Biochemist: What is the target, and what is the starting design?

The target is a holin: MNWIQWLEFINNITAPFGFLLTIFTFLLARATRKKLEKTEEITLFNAERAQYLSKLDGIKTVIDESENRKDIIPEKIITNTLKLISELENNYPCLFKHDKITAVALKDIKALKDKTKIPLVEFLDPFNRLYSMFTNRKEIK

The starting binder is a nanobody: EVQLVESGGGVVQPGGSLRLSCVASRIDISNYWMAWYRQTPGNQRDWLATIFYDGDTYYADSVKGRFTVSRDNAKNTVYLQMNSLRPEDTALYYCRDGRYNYWGQGTLVTVSS

The predicted pose of the binder on its target:
């Protein structure tokens, strides 16, 4: 076995490990960046949480103060709730668009978009689930 | 201790206007909804208007088109502009904060000829 054949043998053994290490390092770096992006998003959301919770609480209070007079939810309330949902999904996609639990909760409110004369009961159930996600949700880890 | 102080009430003739103010202390209202209510003797308080942190507003049907709620976060103050006042608008007017649900002492509005 001459020295050229020995170098080729070593290269054939070491090259696959170098390639695999490169792939592994890339996958690890990608996973770490994705986690960092989610953590940054959670931090930004928690800084604005008071405004979102106050909006939801205020909408609930307006409904409660006027609900005995109306069986049909005013369209302005539905439109403003859908606007808030779009803002949440656009600004915090990891929390509200790609997370299965929160996406399901938002889906039921979005289904109201195409309806006319929405009964209060049909709005309150998905709205209260959205509200409870803000009130019961501790800092996401 | 959080304190809400209403002012601007008084006696006015029907068709007149008043502007009520609600100044908050020891609470920053910038991120929270604020609301106006009124109460006549022997009755429950009636909700009138709510203003949100982003400027969205809601009004009771009895005052829609006549009353306007606004806020000035720099002064930590909420306003109620009351136009086309009627004798049935005579009441004690309260503001309410959306964070702790405190109430002010109220300001009296009397509408009489």
């Amino acid at each position: 076995m001459n020295w050229i054949q020995w170098l080729e043998f070593i290269n054939n053994i070491t090259a696959p490990f170098g390639f695999l290490l490169t792939i592994f390092t890339f996958l690890l770096a990608r996973a770490t960046r994705k986690k960092l992006e989610k953590t940054e998003e959670i931090t930004l959301f928690n800084a604005e949480r008071a405004q979102y919770l106050s909006k939801l609480d205020g909408i609930k209070t307006v409904i409660d103060e006027s609900e005995n007079r109306k069986d049909i939810i005013p369209e302005k309330i539905i439109t403003n709730t859908l606007k808030l949902i779009s803002e949440l999904e656009n600004n915090y996609p990891c929390l509200f668009k790609h997370d299965k639990i929160t996406a399901v909760a938002l889906k039921d409110i979005k289904a109201l978009k195409d309806k006319t004369k929405i009964p209060l009961v049909e709005f309150l159930d998905p709205f209260n689930r959205l509200y409870s996600m803000f009130t019961n949700r501790k800092e996401i880890k | 201790e959080v304190q809400l102080v209403e002012s601007g009430g008084g006696v006015v003739q029907p068709g007149g206007s008043l502007r009520l103010s609600c100044v908050a202390s020891r609470i920053d209202i910038s991120n929270y909804w604020m609301a106006w209510y009124r109460q006549t003797p022997g009755n429950q308080r009636d909700w009138l208007a709510t203003i949100f942190y982003d400027g969205d507003t809601y009004y009771a049907d009895s005052v829609k088109g006549r009353f306007t709620v606004s806020r000035d976060n720099a002064k930590n103050t909420v306003y109620l502009q009351m136009n086309s006042l009627r004798p049935e608008d005579t009441a004690l007017y309260y503001c309410r904060d959306g964070r702790y649900n405190y109430w002010g002492q109220g300001t009296l509005v009397t509408v009489s000829s």

Structural biologist: Every structure and binding outcome here is computed, not measured. Numbering is sequential along each chain, with no antibody scheme. The nanobody lies against a largely helical surface. Its CDR1 meets target Ala50, Gln51 and Ser54, with binder Trp33 reaching on to Asp57, Gly58 and Thr61. CDR2 covers target Lys55, Ile59 and Val62 and extends to Lys76, Ile77 and Asn80. Framework Tyr37 and CDR3 Arg96 both engage target Glu65.

Biochemist: What happens with Y53H and D54R in CDR2, plus R96L in CDR3?

Structural biologist: The variant is predicted to bind far more weakly. In the baseline, binder Tyr53 rests against target Gln51 and Lys55, while Asp54 and Arg96 form salt bridges to target Lys55 and Glu65. The variant has no reliable placement. Putting arginine near a lysine and removing the partner of Glu65 could both hurt, but their effects cannot be separated.

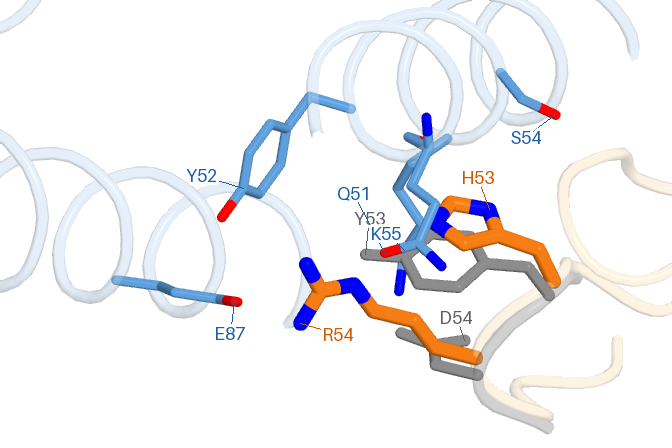
Y53H and D54R laid onto the earlier pose near target Gln51, Lys55 and Glu87, with old side chains gray, new ones orange and target residues blue. Dashes in these pictures mark polar contacts in a single prediction; the text counts only contacts that most of the models share.

Biochemist: And F52L with D54S, both in CDR2?

Structural biologist: The modelled interaction gets much weaker, and the pose becomes uncertain. Binder Phe52 normally covers target Lys55, Gly58, Ile59 and Val62. Leucine may fill that patch less well, and serine cannot reproduce the salt bridge from Asp54 to target Lys55.

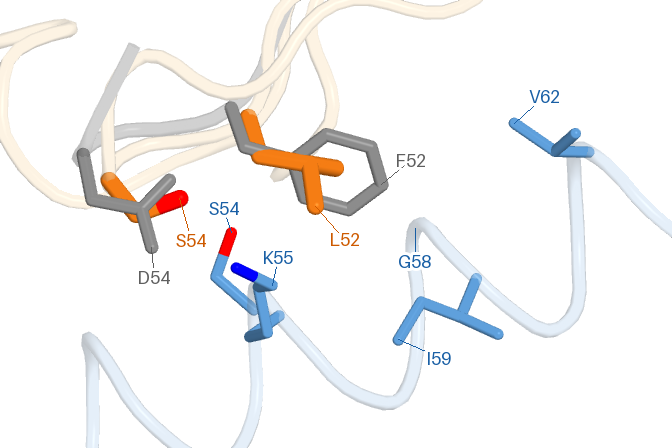
F52L and D54S laid onto the earlier pose near target Lys55, Gly58, Ile59 and Val62.

Biochemist: What about T50I and T57D, also in CDR2?

Structural biologist: This variant is predicted to bind more tightly and becomes the baseline. Binder Ile50 keeps threonine's contact with target Val62 and adds Gly58, a nonpolar surface that plausibly suits it. Binder Asp57 retains the backbone hydrogen bond to target Lys76 and adds a salt bridge to it. Elsewhere, binder Tyr53 gains a hydrogen bond to target Glu87 and Asp56 a salt bridge to target Lys83, while Asn31 loses its hydrogen bonds. Either substitution could drive the gain.

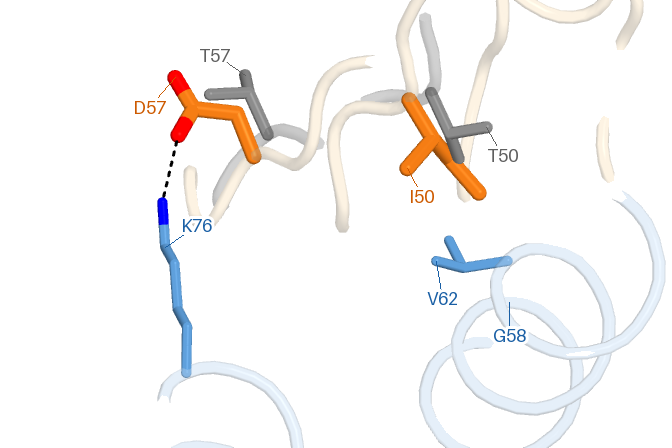
T50I and T57D with target Gly58, Val62 and Lys76.

Biochemist: How do Y32L in CDR1 and G98E in CDR3 fare?

Structural biologist: Predicted binding is far weaker, with no dependable pose. Binder Tyr32 lies against target Ala50, and Gly98 only grazes target Asp57. Glutamate would bring bulk and a like charge near that aspartate, though losing the tyrosine ring may also matter.

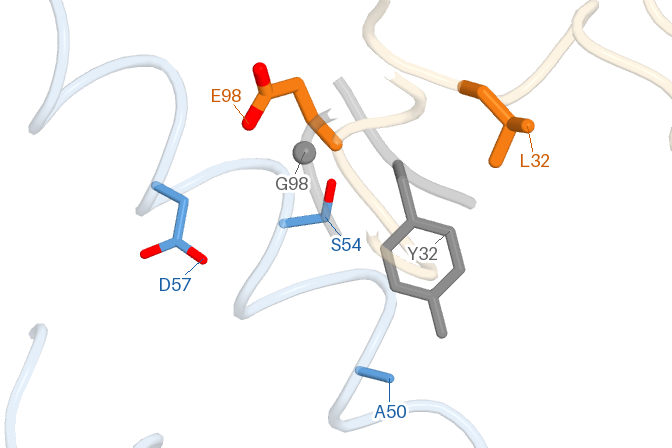
G98E and Y32L with target Ala50, Ser54 and Asp57.

Biochemist: What does R96S do alone?

Structural biologist: It makes the modelled interaction much weaker, and the nanobody no longer docks convincingly. Serine is too short and lacks the charge to replace this CDR3 arginine's salt bridge with target Glu65. That may contribute, although arginine could also support the loop's shape.

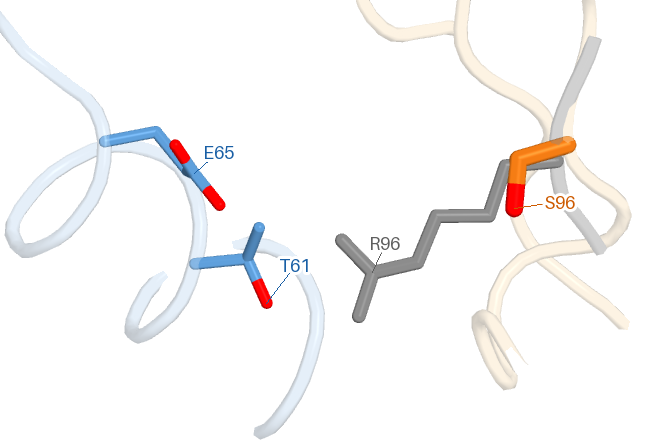
R96S with target Thr61 and Glu65.

Biochemist: And N31G in CDR1 with Y53F in CDR2?

Structural biologist: The pair is predicted to bind far more weakly. Binder Gly31 gives up asparagine's contact with target Gln51, though its backbone bonds to target Ser54. Binder Phe53 still meets target Gln51 and Lys55 but has no hydroxyl for Glu87. The salt bridge from binder Asp56 to target Lys83 also goes. The missing hydroxyl and a floppier CDR1 are both plausible causes.

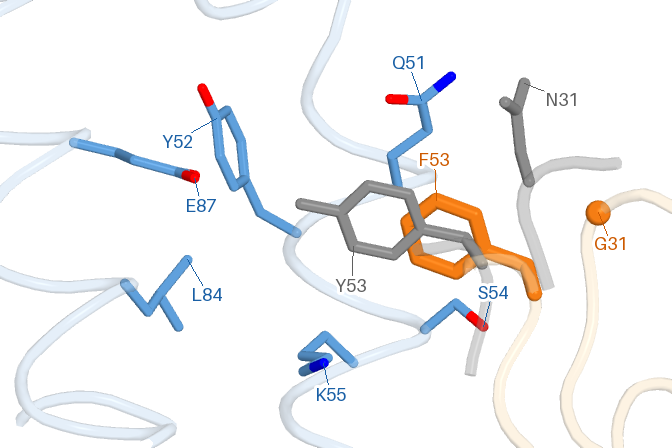
Y53F and N31G with target Gln51, Ser54, Lys55 and Glu87.

Biochemist: What about D56Y in CDR2?

Structural biologist: The modelled interaction gets stronger, so Tyr56 joins the baseline. It trades aspartate's salt bridges to target Lys55 and Lys83 for ring contacts with Lys76 and Asn80. Binder Tyr37 and Arg96 also lose their hold on target Glu65, so the Arg96 salt bridge is not always required. The new packing may compensate, but the contacts do not fully explain the gain.

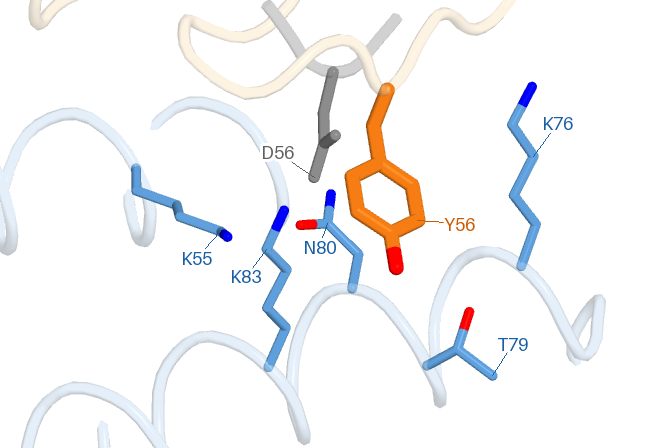
D56Y with target Lys55, Lys76, Asn80 and Lys83.

Biochemist: What comes of Y53F, Y56E and Y58F together in CDR2?

Structural biologist: That variant is predicted to bind more weakly. Binder Phe53 loses the bond to target Glu87, and Glu56 touches target Asn80 but leaves Lys76 without forming a salt bridge. Binder Phe58 keeps tyrosine's packing against target Val62, Lys76 and Ile77, but not its hydrogen bonds to Asn80 and the Lys76 backbone. New CDR1 hydrogen bonds apparently do not offset these losses.

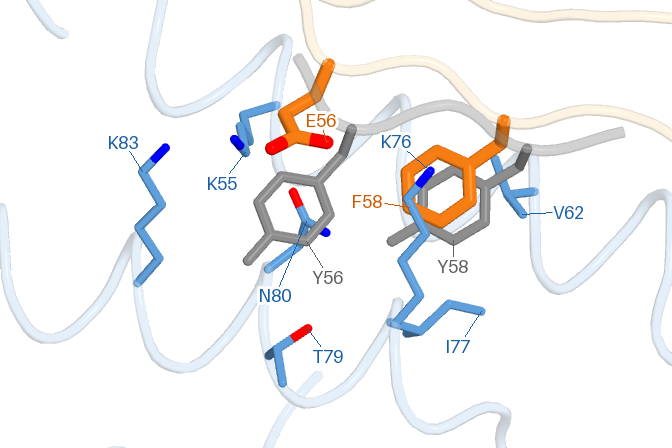
Y58F and Y56E with target Val62, Lys76, Ile77 and Asn80.

Biochemist: And N31G and Y32F in CDR1, with Y58W in CDR2?

Structural biologist: Predicted binding weakens sharply, and the pose shifts. Binder Gly31 only brushes the target, while Phe32 keeps target Ala50 but leaves Gln51 and Ser54. Binder Trp58 loses tyrosine's hydrogen bonds and reaches toward target Ile59, Ile73 and Pro74. Its bulk may displace the nanobody, but the CDR1 substitutions could contribute too.

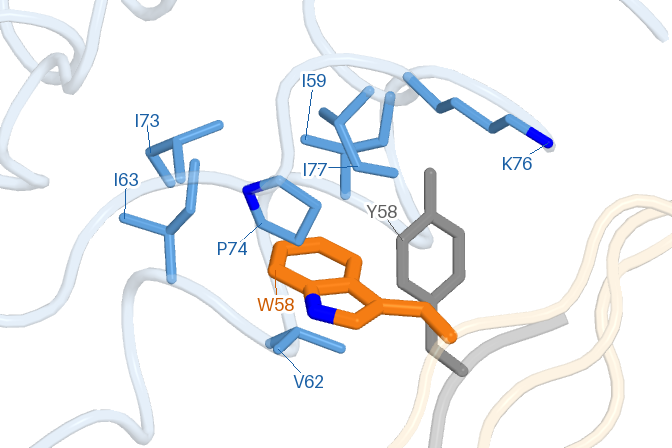
Y58W with target Ile59, Val62, Ile73, Pro74 and Ile77.

Biochemist: How about W33L in CDR1 with F52Q in CDR2?

Structural biologist: The modelled interaction gets far weaker. Binder Leu33 stays beside target Ser54 and touches Asp57, but no longer covers Gly58. Binder Gln52 hydrogen-bonds to target Asn80 and the Lys55 backbone while abandoning Gly58 and Ile59. Glycine leaves a flat spot on a helix, and I infer that broad rings cover it better than these replacements.

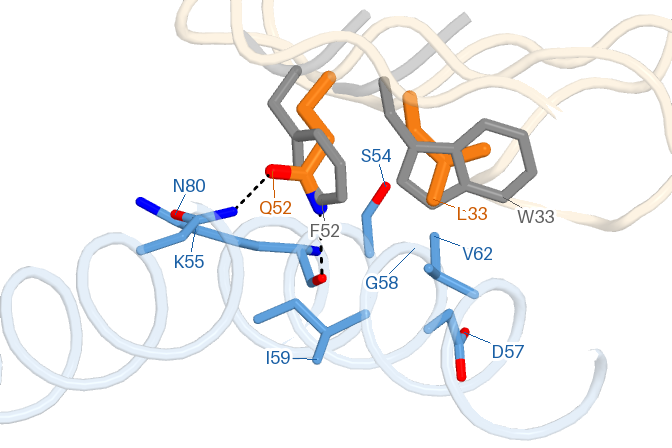
F52Q and W33L with target Ser54, Lys55, Gly58, Ile59 and Asn80.

Biochemist: What about W33F in CDR1, with Y56D and D57A in CDR2?

Structural biologist: They are predicted to bind much more weakly together. Binder Phe33 still covers target Ser54 and Gly58, but lacks tryptophan's hydrogen-bonding ring nitrogen. Binder Asp56 leaves target Lys76 and scarcely reaches Asn80. Binder Ala57 keeps the backbone bond to target Lys76 and loses the salt bridge. No single loss can be blamed.

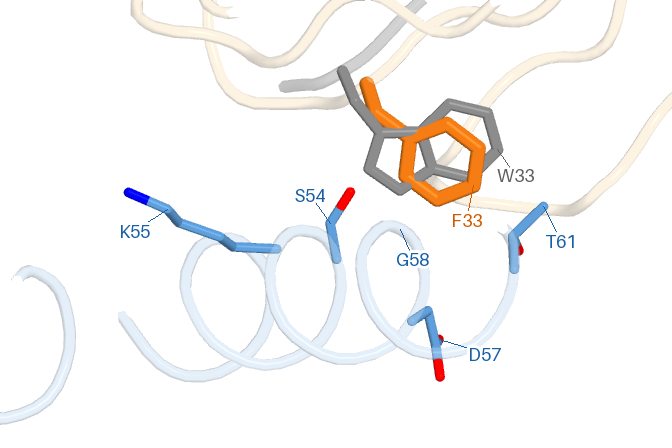
W33F with target Ser54, Asp57 and Gly58.

Biochemist: And W33L combined with Y53D and D57Y?

Structural biologist: Modelled binding is far weaker, and no pose is trustworthy. The binder loses its tryptophan over target Gly58, its hydroxyl for target Glu87 and its charged partner for target Lys76. Binder Asp53 might also repel that glutamate.

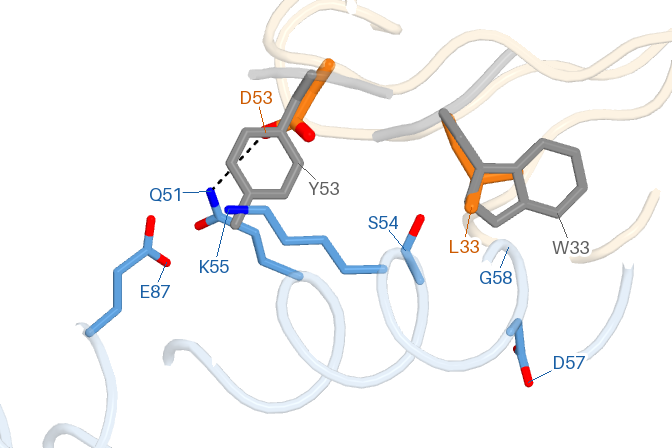
W33L and Y53D with target Gln51, Ser54, Gly58 and Glu87.

Biochemist: What do D54L and Y56F do in CDR2?

Structural biologist: They weaken the predicted interaction greatly, leaving its geometry unresolved. In the baseline, binder Asp54 pairs with target Lys55 and Lys83, despite lying near Glu87. Leucine would remove that repulsion but forfeit the salt bridges. That seems the likelier cost, though Phe56 also strips the hydroxyl from the ring beside target Lys76 and Asn80.

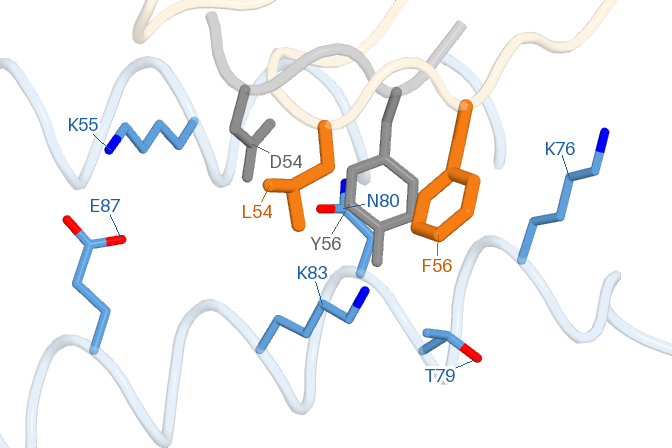
Y56F and D54L with target Lys55, Lys76, Asn80, Lys83 and Glu87.

Biochemist: And Y53F with D57A?

Structural biologist: The variant is predicted to bind far more weakly and cannot be placed with confidence. It removes the binder's hydroxyl for target Glu87 and its carboxylate for target Lys76, so CDR2 may lose anchors on both sides.

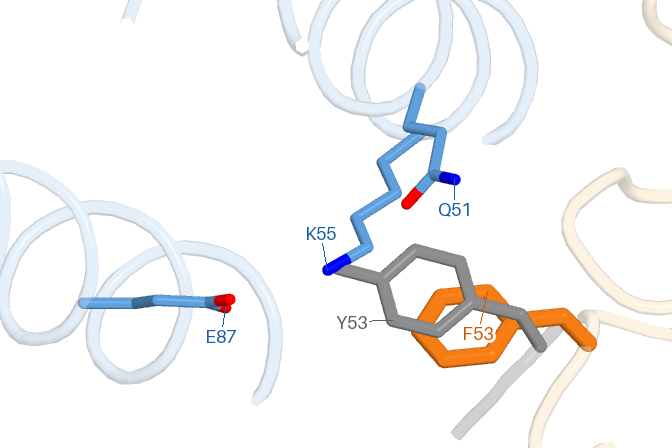
Y53F with target Gln51, Lys55 and Glu87.

Biochemist: What about D57T alone?

Structural biologist: The modelled interaction gets much weaker, again without a settled pose. Threonine could keep the backbone bond to target Lys76 but not the salt bridge, suggesting that the charge matters. The starting design docks with threonine here, so the size of the effect probably depends on neighbouring residues.

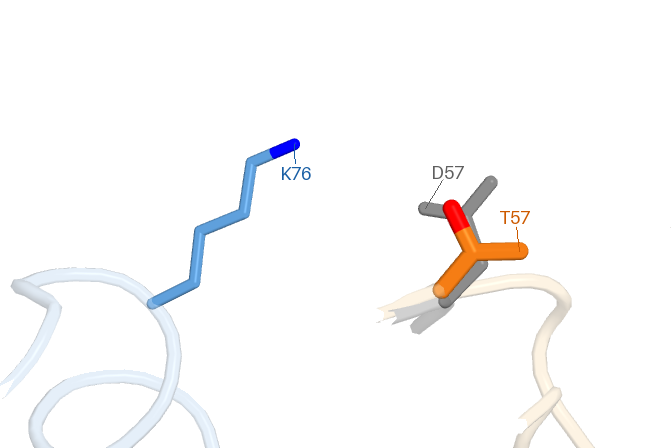
D57T with target Lys76.

Biochemist: How does N31P in CDR1 fare with Y56D and Y58L in CDR2?

Structural biologist: This combination is predicted to bind more tightly and becomes the baseline. Binder Pro31 adds target Ala50 to the Gln51 contact and may stiffen the loop. The restored Asp56 exchanges ring contact with target Lys76 for salt bridges to Lys55 and Lys83. Binder Leu58 keeps target Val62, Lys76 and Ile77 without tyrosine's hydrogen bonds, so those seem dispensable here. Binder Trp33 and Tyr37 regain bonds to target Asp57 and Glu65, respectively. The credit belongs to the set, and the best residue at 56 evidently depends on context.

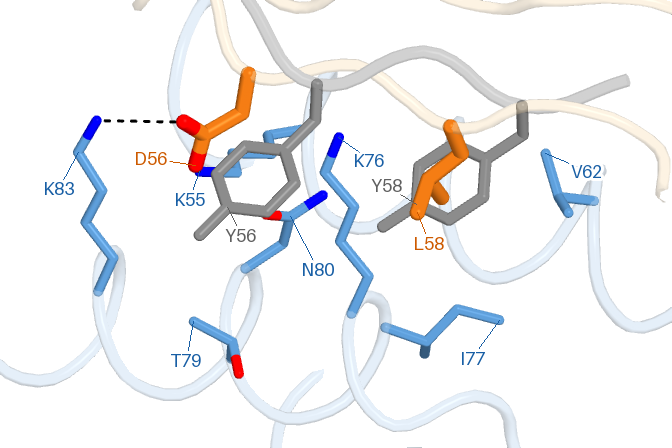
Y58L and Y56D with target Lys55, Val62, Lys76, Ile77 and Lys83.

Biochemist: And W33N by itself in CDR1?

Structural biologist: Predicted binding becomes far weaker, with no credible pose. Binder Trp33 lies over target Ser54 and Gly58 and hydrogen-bonds to Asp57. Asparagine can donate a hydrogen bond but offers much less reach and surface, which points to the value of the large ring system.

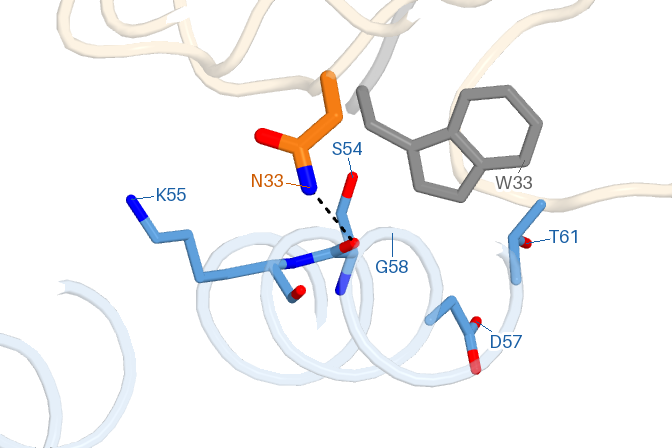
W33N with target Ser54, Asp57 and Gly58.

Biochemist: Which design comes out best overall?

Structural biologist: The one carrying N31P, T50I, T57D and Y58L, with Asp56 as at the start. It is predicted to bind far more tightly than the starting design, and its interface is modelled with confidence.

Its sequence is: EVQLVESGGGVVQPGGSLRLSCVASRIDISPYWMAWYRQTPGNQRDWLAIIFYDGDDLYADSVKGRFTVSRDNAKNTVYLQMNSLRPEDTALYYCRDGRYNYWGQGTLVTVSS

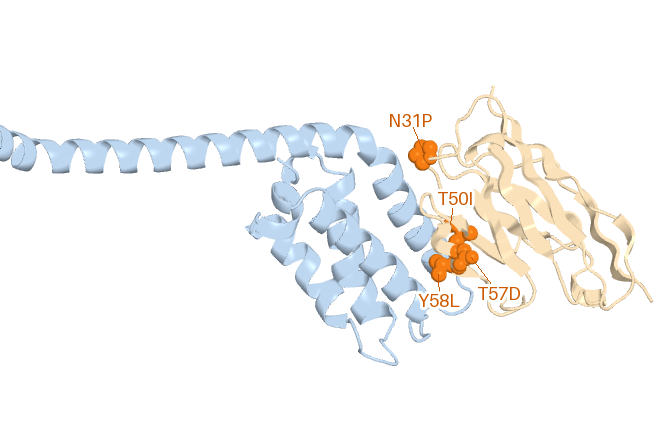
The final complex, with the target pale blue, the binder pale orange and side chains that differ from the start as orange spheres.

Biochemist: So what does this target want from a binder?

Structural biologist: The predictions favor a nonpolar centre with matched charges around it. Binder Trp33, Ile50, Phe52 and Leu58 cover target Gly58, Ile59, Val62 and Ile77. Binder aspartates at 54, 56 and 57 meet target Lys55, Lys83 and Lys76, while Tyr53 offers a hydroxyl to target Glu87, and Tyr37 and Arg96 face target Glu65. The clearest evidence, from single substitutions, supports Trp33, Asp57 and Arg96. Position 56 accepts aspartate or tyrosine depending on its surroundings, and proline fits at 31.

The predictions argue against shrinking Trp33 or neutralizing Asp57 or Arg96. Less certainly, since these changes only occur in combinations, they disfavor replacing Phe52, Tyr53 or Asp54, putting glycine at 31 or tryptophan at 58, and adding an acid beside target Asp57.